Nanobody replacements at the RelE interface

The target is the RelE toxin of the RelE/RelB toxin-antitoxin system from Pseudomonadota.

Target sequence: MLTTITELPEYIKRADSLLTDFERRAVIDYLAEHPLAGDVMEGTGGIRKLRWGRGSKGKSGGVRVIYYYHDQRIPLYLLTMFGKGERANLSKADRNALSRLVSILVRTALEVNHG

Starting nanobody, numbered sequentially along the chain: QVQLVESGGGLVQPGGSLRLSCAASGFPGGISSPPQVGWFRQAPGQGLEAVAAILKVRGRTYYADSVKGRFTISRDNSKNTLYLQMNSLRAEDTAVYYCAAPRPDGTPSEVIYDYWGQGTLVTVSS

Predicted complex (target, then binder):
């Protein structure tokens, strides 16, 4: 059974500027099949990073897709995205804000699934 | 070592058809072993555009909106070959076409197309 994917508003905005529609669909389908593929980002409570790109033939080093996956009971949340040349690491404040957002999303989704 | 070799390009009139082939070698488990493989193109003076891809899982296919309904990606695992059937060709399809794949031994956290063929030129002109 494939994982449900939910794109958050910040992700949609970034993806519109950084990826083609083709690539947006390909990223979603890859993560639906492989929700644990991304590397866990330290200090974030389980937020993951997936690198996606065209390698040496493309000009850019690709994008870094920032997402959260808890388990199959709730959607995988696509949180944000960074292009090459953007900040290499999230600030501590950014990580804390994302962790708080994720906590709210997980709690809300689990309440809906029980209700 | 992984190698990809394209063939089948050429000159064709608008409305015509071509079939591109991409012979793969050096993939442990064959052309279907990477998580996906695809076709890209680059028109003169333009950036690289993704055209079509076929996924390892269930063989799901993806197409750029500009080619949907006209192009079909497929693969023949017994021949380690990826195909692009191009029908109803238009002048704007003129480009060098490349097949590409991620490393078959890469980490799941990186889907980076590291292997590219040399390209085959498709020219659509009257």
């Amino acid at each position: 059974m494939l994982t449900t994917i939910t794109e958050l508003p910040e992700y949609i905005k970034r993806a519109d500027s950084l990826l083609t529609d083709f690539e947006r669909r390909a990223v979603i389908d890859y993560l639906a099949e492989h929700p644990l593929a991304g590397d866990v980002m330290e200090g974030t409570g389980g937020i993951r990073k997936l690198r996606w790109g065209r390698g040496s033939k493309g000009k850019s080093g690709g994008v870094r897709v920032i997402y959260y996956y808890h388990d199959q009971r709730i959607p995988l949340y696509l949180l944000t995205m960074f292009g090459k040349g953007e900040r290499a690491n999230l600030s501590k404040a950014d990580r804390n804000a994302l962790s708080r957002l994720v906590s709210i999303l997980v709690r809300t989704a689990l309440e809906v699934n029980h209700g | 070592q992984v190698q990809l070799v394209e063939s089948g390009g050429g000159l064709v009139q608008p409305g015509g058809s071509l079939r591109l082939s991409c012979a793969a070698s050096g993939f442990p488990g064959g052309i279907s072993s990477p998580p996906q493989v695809g076709w890209f193109r680059q028109a003169p003076g333009q950036g690289l555009e993704a055209v079509a891809a076929i996924l390892k899982v269930r063989g799901r296919t993806y197409y750029a909106d500009s080619v949907k309904g006209r192009f079909t990606i497929s693969r023949d695992n017994s021949k380690n070959t990826l195909y692009l059937q191009m029908n109803s060709l238009r002048a704007e399809d003129t480009a060098v076409y490349y097949c590409a794949a991620p490393r078959p031994d890469g980490t799941p956290s990186e889907v980076i197309y590291d292997y590219w063929g040399q390209g085959t030129l498709v020219t659509v002109s009257s």

All structures and binding effects here are computed rather than measured.

1. How does predicted affinity change with D114Y, which replaces a CDR3 aspartate that only grazes target G55? It falls sharply, so the starting nanobody remains the best design so far. No reliable binding mode emerges, and the aspartate's faint contact does not explain so large an effect.

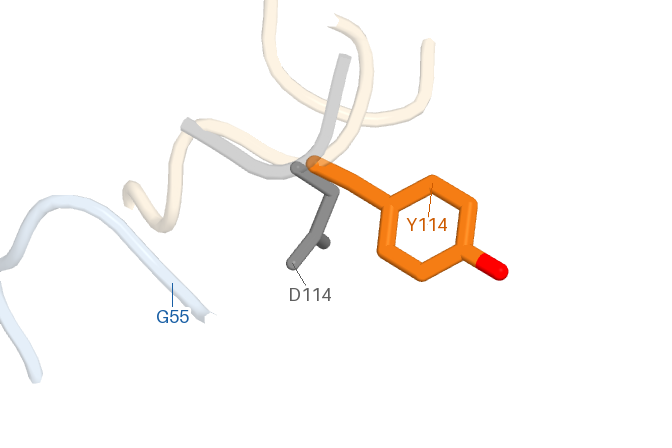
D114Y is shown near target G55, with the old side chain gray, the new one orange and target residues blue. The close-ups each come from a single predicted structure, whose polar contacts are dashed; the text follows the consensus of the predictions, so the two can differ.

2. Would A53F, at a CDR2 alanine resting against target F22, be a gain or a loss for binding? A predicted loss, and alanine stays. The variant's placement on RelE is uncertain, but a phenyl ring may be too large for a space that suits a methyl group.

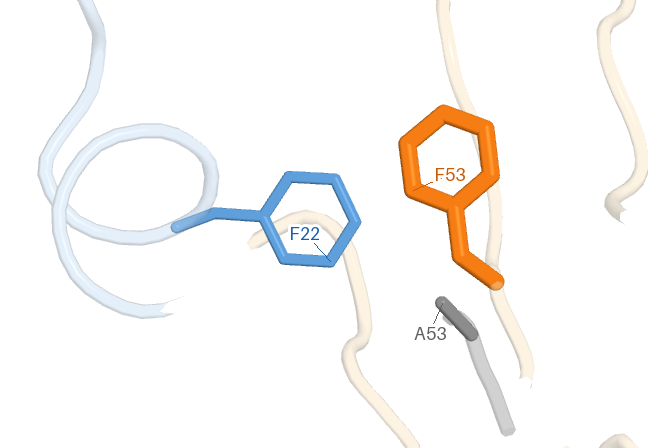
Binder replacement A53F is shown with target F22.

3. CDR3 residue V111 lies against target Y30 and W52 and forms backbone hydrogen bonds with R51 and G53. Does V111P weaken binding? Yes, severely in the prediction, so it is dropped. No dependable complex results. Proline lacks a backbone NH, which probably disrupts the pairing with RelE's strand.

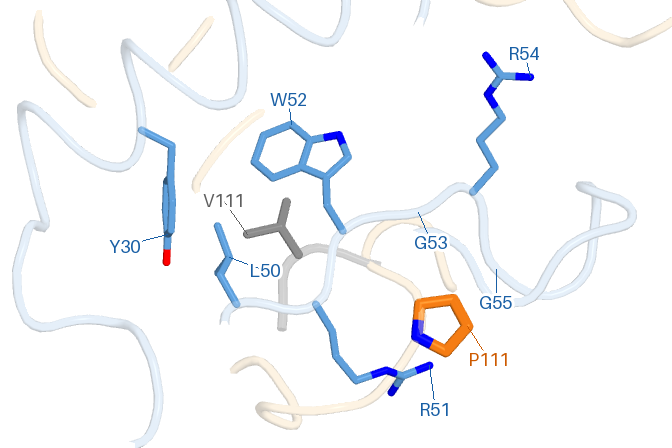
V111P is overlaid on the earlier design's pose, near target Y30 and L50 through G55.

4. CDR3 residue S109 makes backbone hydrogen bonds with target A37 and R51, touches G38 and hydrogen-bonds to D39. What does S109V do to predicted affinity? It drops steeply, and serine stays. The new contacts are uncertain, but valine has no hydroxyl to offer D39, a plausible cause.

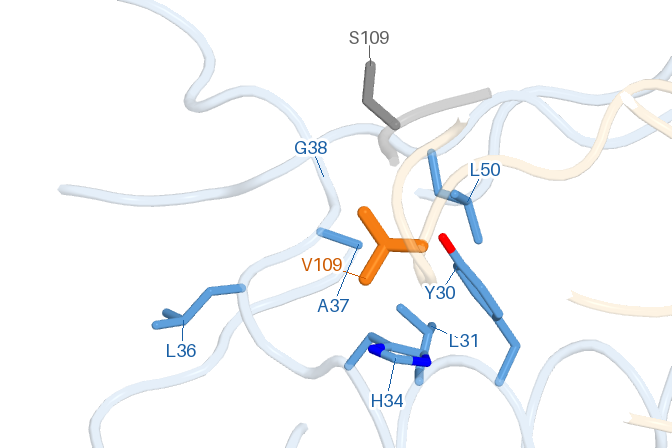
S109V is overlaid on the earlier design's pose, near target residues including Y30, A37, G38 and L50.

5. Would binding gain or lose from E110Y, at a CDR3 glutamate that lies along target R51 and forms a salt bridge with it? A large loss is predicted, so glutamate remains. The variant cannot be placed reliably. Neutral tyrosine cannot supply the charge pairing, which likely matters here.

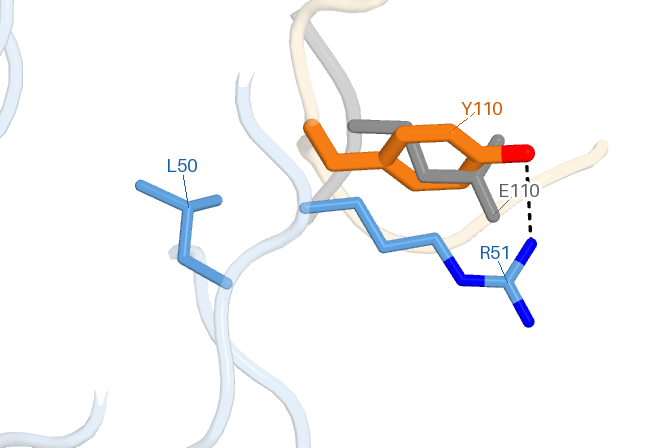
Binder replacement E110Y is shown with target L50 and R51.

6. Does S109G weaken binding by removing the side chain that sits beside target G38 and bonds to D39? Yes, predicted binding is far weaker, and the replacement is discarded. The bound structure is unclear. Since glycine adds no bulk, the missing hydroxyl becomes a likelier explanation than crowding alone.

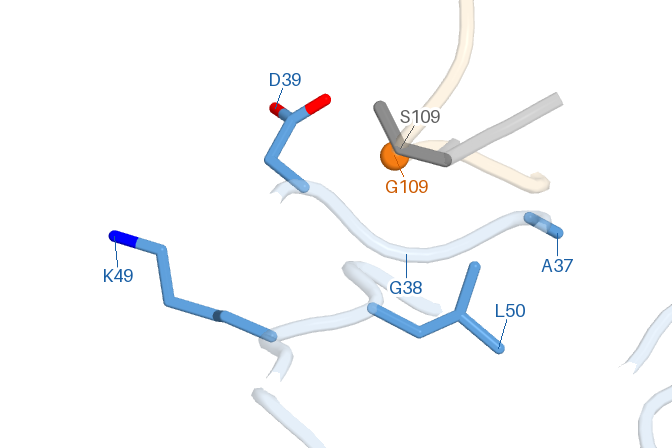
S109G is shown among target A37, G38, D39, K49 and L50.

7. How does predicted affinity respond to I112V, which shortens a CDR3 side chain lying across target R51, W52 and G53? It holds about steady, and the best design so far keeps isoleucine. Valine only brushes target R51, G53, R54 and G55, suggesting that isoleucine's closer contact contributes little.

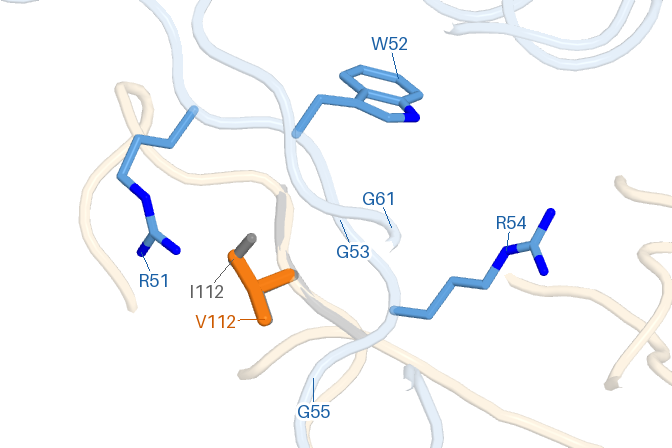
I112V is shown with target R51 through G55 and G61.

8. Would P34V, at a CDR1 proline with no lasting target contact, be a gain or a loss? A predicted gain, and it joins the best design so far. Valine makes no consistent contact either, so the contacts do not explain the result. Removing proline's constraint might let the loop settle more favorably.

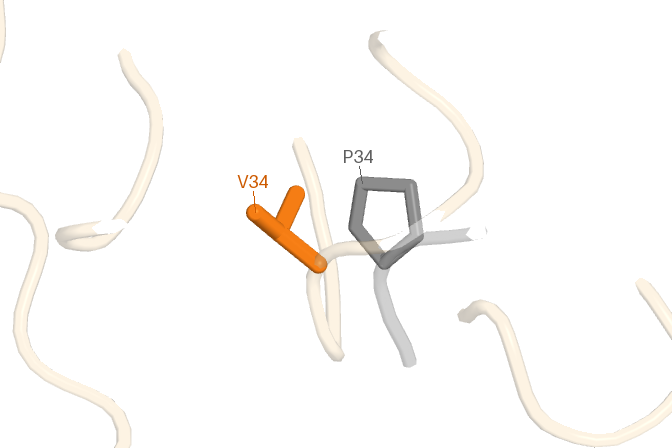
P34V is shown with no target residue close enough to draw.

9. Does G59D, at a CDR2 glycine with no regular target contact, weaken binding? No, it strengthens predicted binding and is carried forward. The aspartate also stays clear of RelE. Elsewhere, binder L48, L55 and Y113 gain contacts with target G55, W52 and G53 respectively, while binder Y98 leaves target K57. The benefit may come indirectly through loop shape.

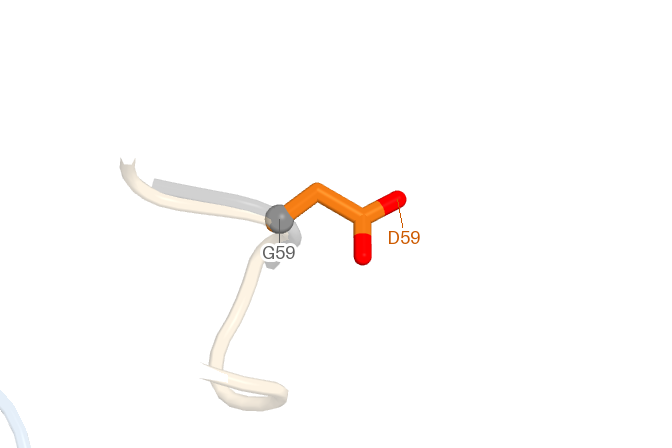
G59D is shown with no target residue within drawing range.

10. Binder I112 now touches target R51, W52, G53 and K59. What happens to predicted affinity with I112Y? It falls a long way, so isoleucine stays. Tyrosine keeps those partners except K59, but binder L55, V57 and Y113 lose contact with target W52, Y30 and G53 respectively. The bulky ring may shift the surrounding interface.

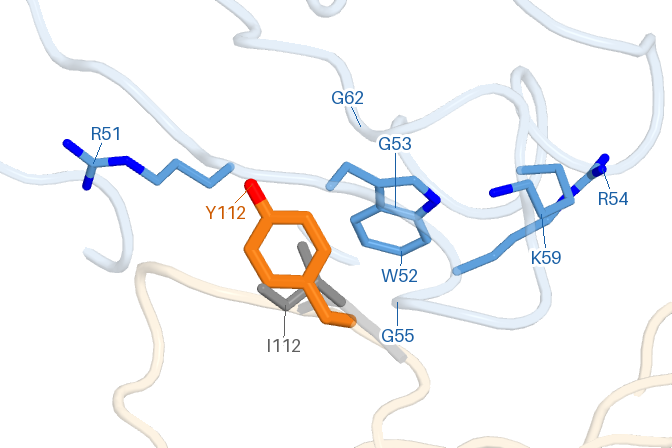
I112Y is shown with target R51 through G55, K59 and G62.

11. Is S109I, replacing the serine bonded to target A37, D39 and R51, a gain or a loss? A heavy predicted loss, and it is set aside. No trustworthy arrangement emerges. Like valine, isoleucine puts a branched hydrocarbon where a small hydrogen-bond donor seems to be needed.

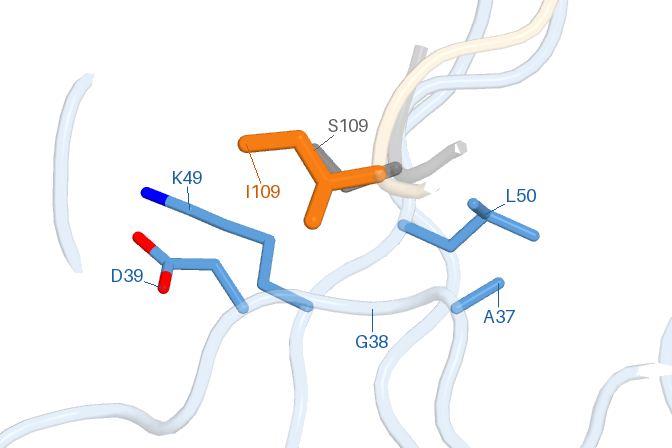
S109I is shown among target A37, G38, D39, K49 and L50.

12. CDR3 residue P108 touches target A37, and its backbone hydrogen-bonds to target Y30. Does P108S weaken binding? Yes, it is predicted to, so proline remains. Serine keeps both interactions and adds a hydrogen bond to the A37 backbone. Binder F40 shifts from target G55 to R54, binder Y113 also meets R54, and binder L55 loses target W52. Proline's rigidity may be worth more than the added bond.

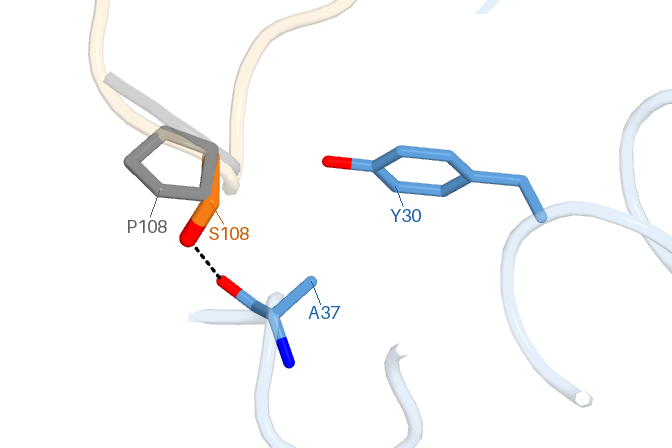
Binder replacement P108S is shown with target Y30 and A37.

13. How does predicted affinity move with P35V, at a CDR1 proline that now just skims target Y30? It falls, and proline is retained. Valine meets Y30 more fully, and binder S109 gains close contact with target D39, so the contacts do not account for the decline. This proline may help shape the loop.

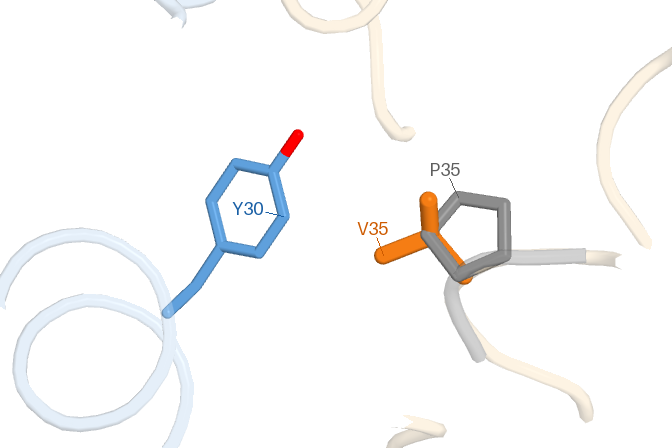
Binder replacement P35V is shown beside target Y30.

14. With V34 and D59 in the binder, would S109G be a gain or a loss at the serine still bonded to target A37, D39 and R51? A large predicted loss, so serine stays. The complex is again poorly defined, and the intervening replacements apparently do not compensate for the absent hydroxyl.

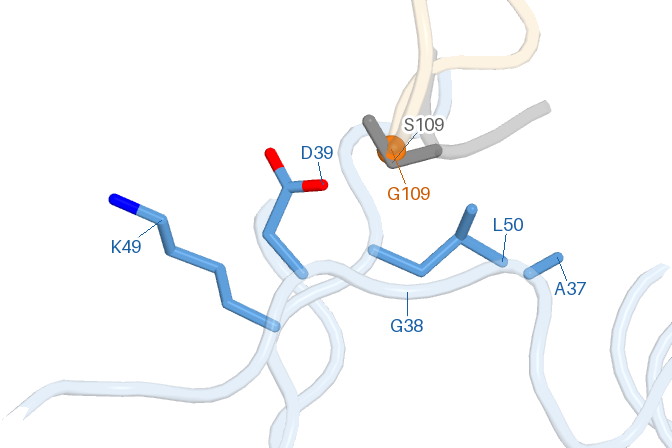
S109G is shown with target A37 through D39, K49 and L50.

15. Does V111M, lengthening the side chain nestled against target Y30 and W52, weaken binding? Yes, greatly in the prediction, and valine is kept. Methionine preserves the W52 contact and the backbone bonds to target R51 and G53, but loses Y30. Binder L55, V57 and I112 separate from target W52, Y30 and G53 respectively, although binder S109 settles against target D39. Compact valine probably fits this aromatic patch better.

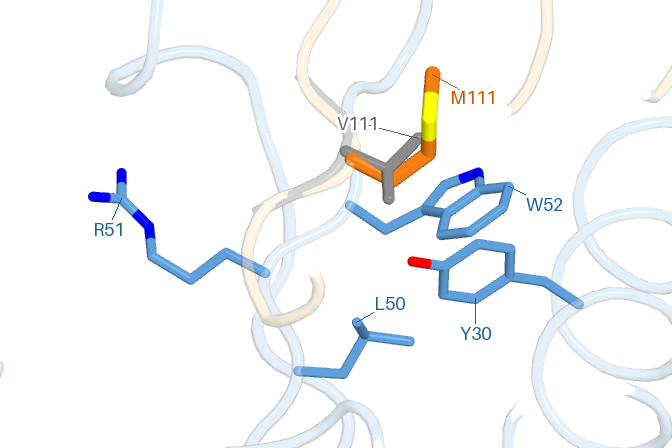
V111M is shown with target Y30, L50, R51 and W52.

16. What change in predicted affinity follows Q36L, at a CDR1 glutamine leaning on target W52? It rises, and the replacement enters the best design so far. Leucine touches the same tryptophan. A nonpolar side chain of similar size likely suits the indole ring better than an amide does.

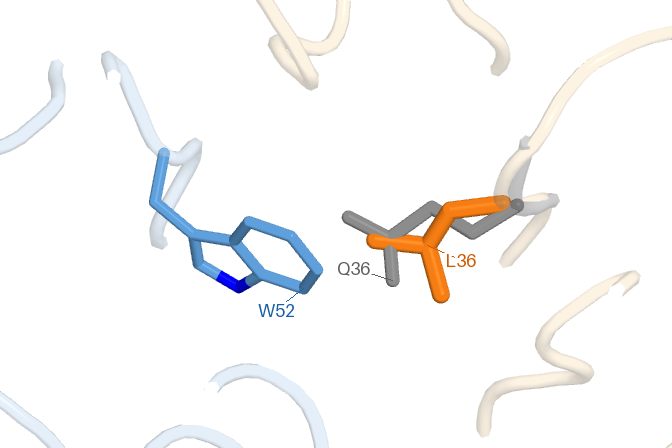
Binder replacement Q36L is shown beside target W52.

17. With L36 now in the binder, is S109G a gain or a loss at the serine that engages target A37, G38, D39 and R51? A major predicted loss, and it is not kept. Glycine retains the backbone bonds to A37 and R51 but loses G38 and D39. Binder P108 also releases target Y30 and A37, and binder I112 leaves target G53. Serine's side chain therefore seems to steady the neighboring loop.

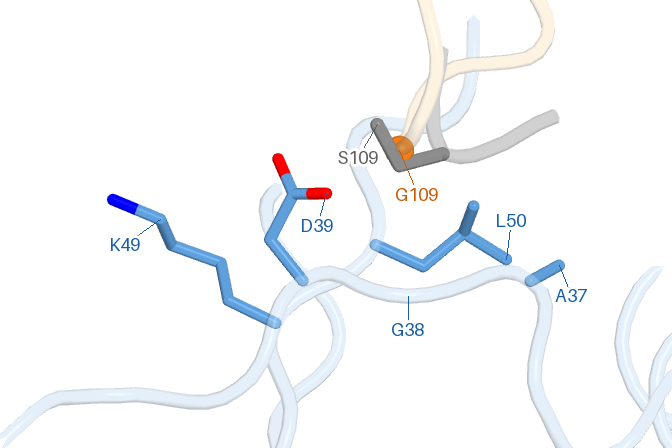
S109G is shown near target A37, G38, D39, K49 and L50.

18. Does L36Y, putting a ring in place of the leucine against target W52, weaken binding? Yes, predicted binding is much weaker, and leucine stays. The new contacts cannot be established, but tyrosine may be too bulky for a space that accepts glutamine and leucine.

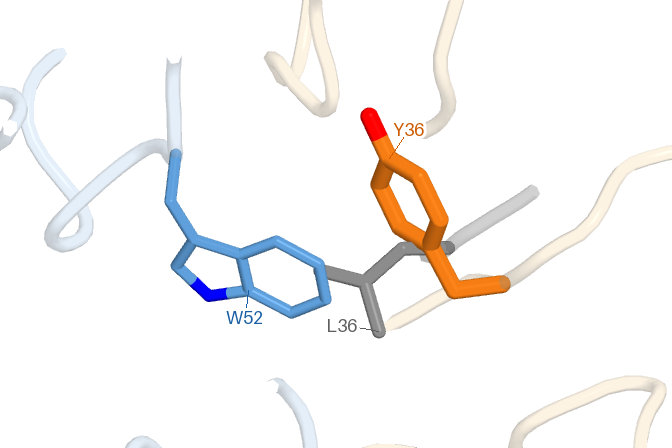
Binder replacement L36Y is shown beside target W52.

The best design overall combines P34V, G59D and Q36L. It is predicted to bind far better than the starting nanobody, with a confidently modelled interface.

Final sequence: QVQLVESGGGLVQPGGSLRLSCAASGFPGGISSVPLVGWFRQAPGQGLEAVAAILKVRDRTYYADSVKGRFTISRDNSKNTLYLQMNSLRAEDTAVYYCAAPRPDGTPSEVIYDYWGQGTLVTVSS

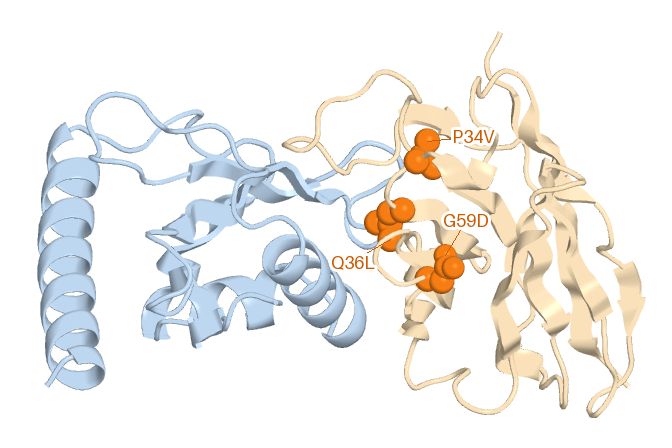
The final complex is shown with RelE pale blue, the nanobody pale orange and the side chains that differ from the start as orange spheres.

What does RelE want from a binder? The predictions favor a CDR3 that pairs its backbone with the target strand from R51 to G53. Along that CDR3 they favor rigid P108, the small hydroxyl-bearing S109 for target D39, acidic E110 for target R51, and compact V111 against target Y30 and W52. Binder position 112 accepts isoleucine or valine, and position 36 does best with a medium-sized nonpolar side chain against target W52.

On the target helix, small binder A53 suits F22. Binder R58 forms a salt bridge with target E33, and binder R60 and Y62 engage target D29, though no round tests these three positions. Binder V34 and D59 appear to help indirectly.

The predictions disfavor large aromatic replacements at binder positions 36, 53, 110, 112 and 114, proline or methionine at 111, and the loss of P35, P108 or the S109 hydroxyl.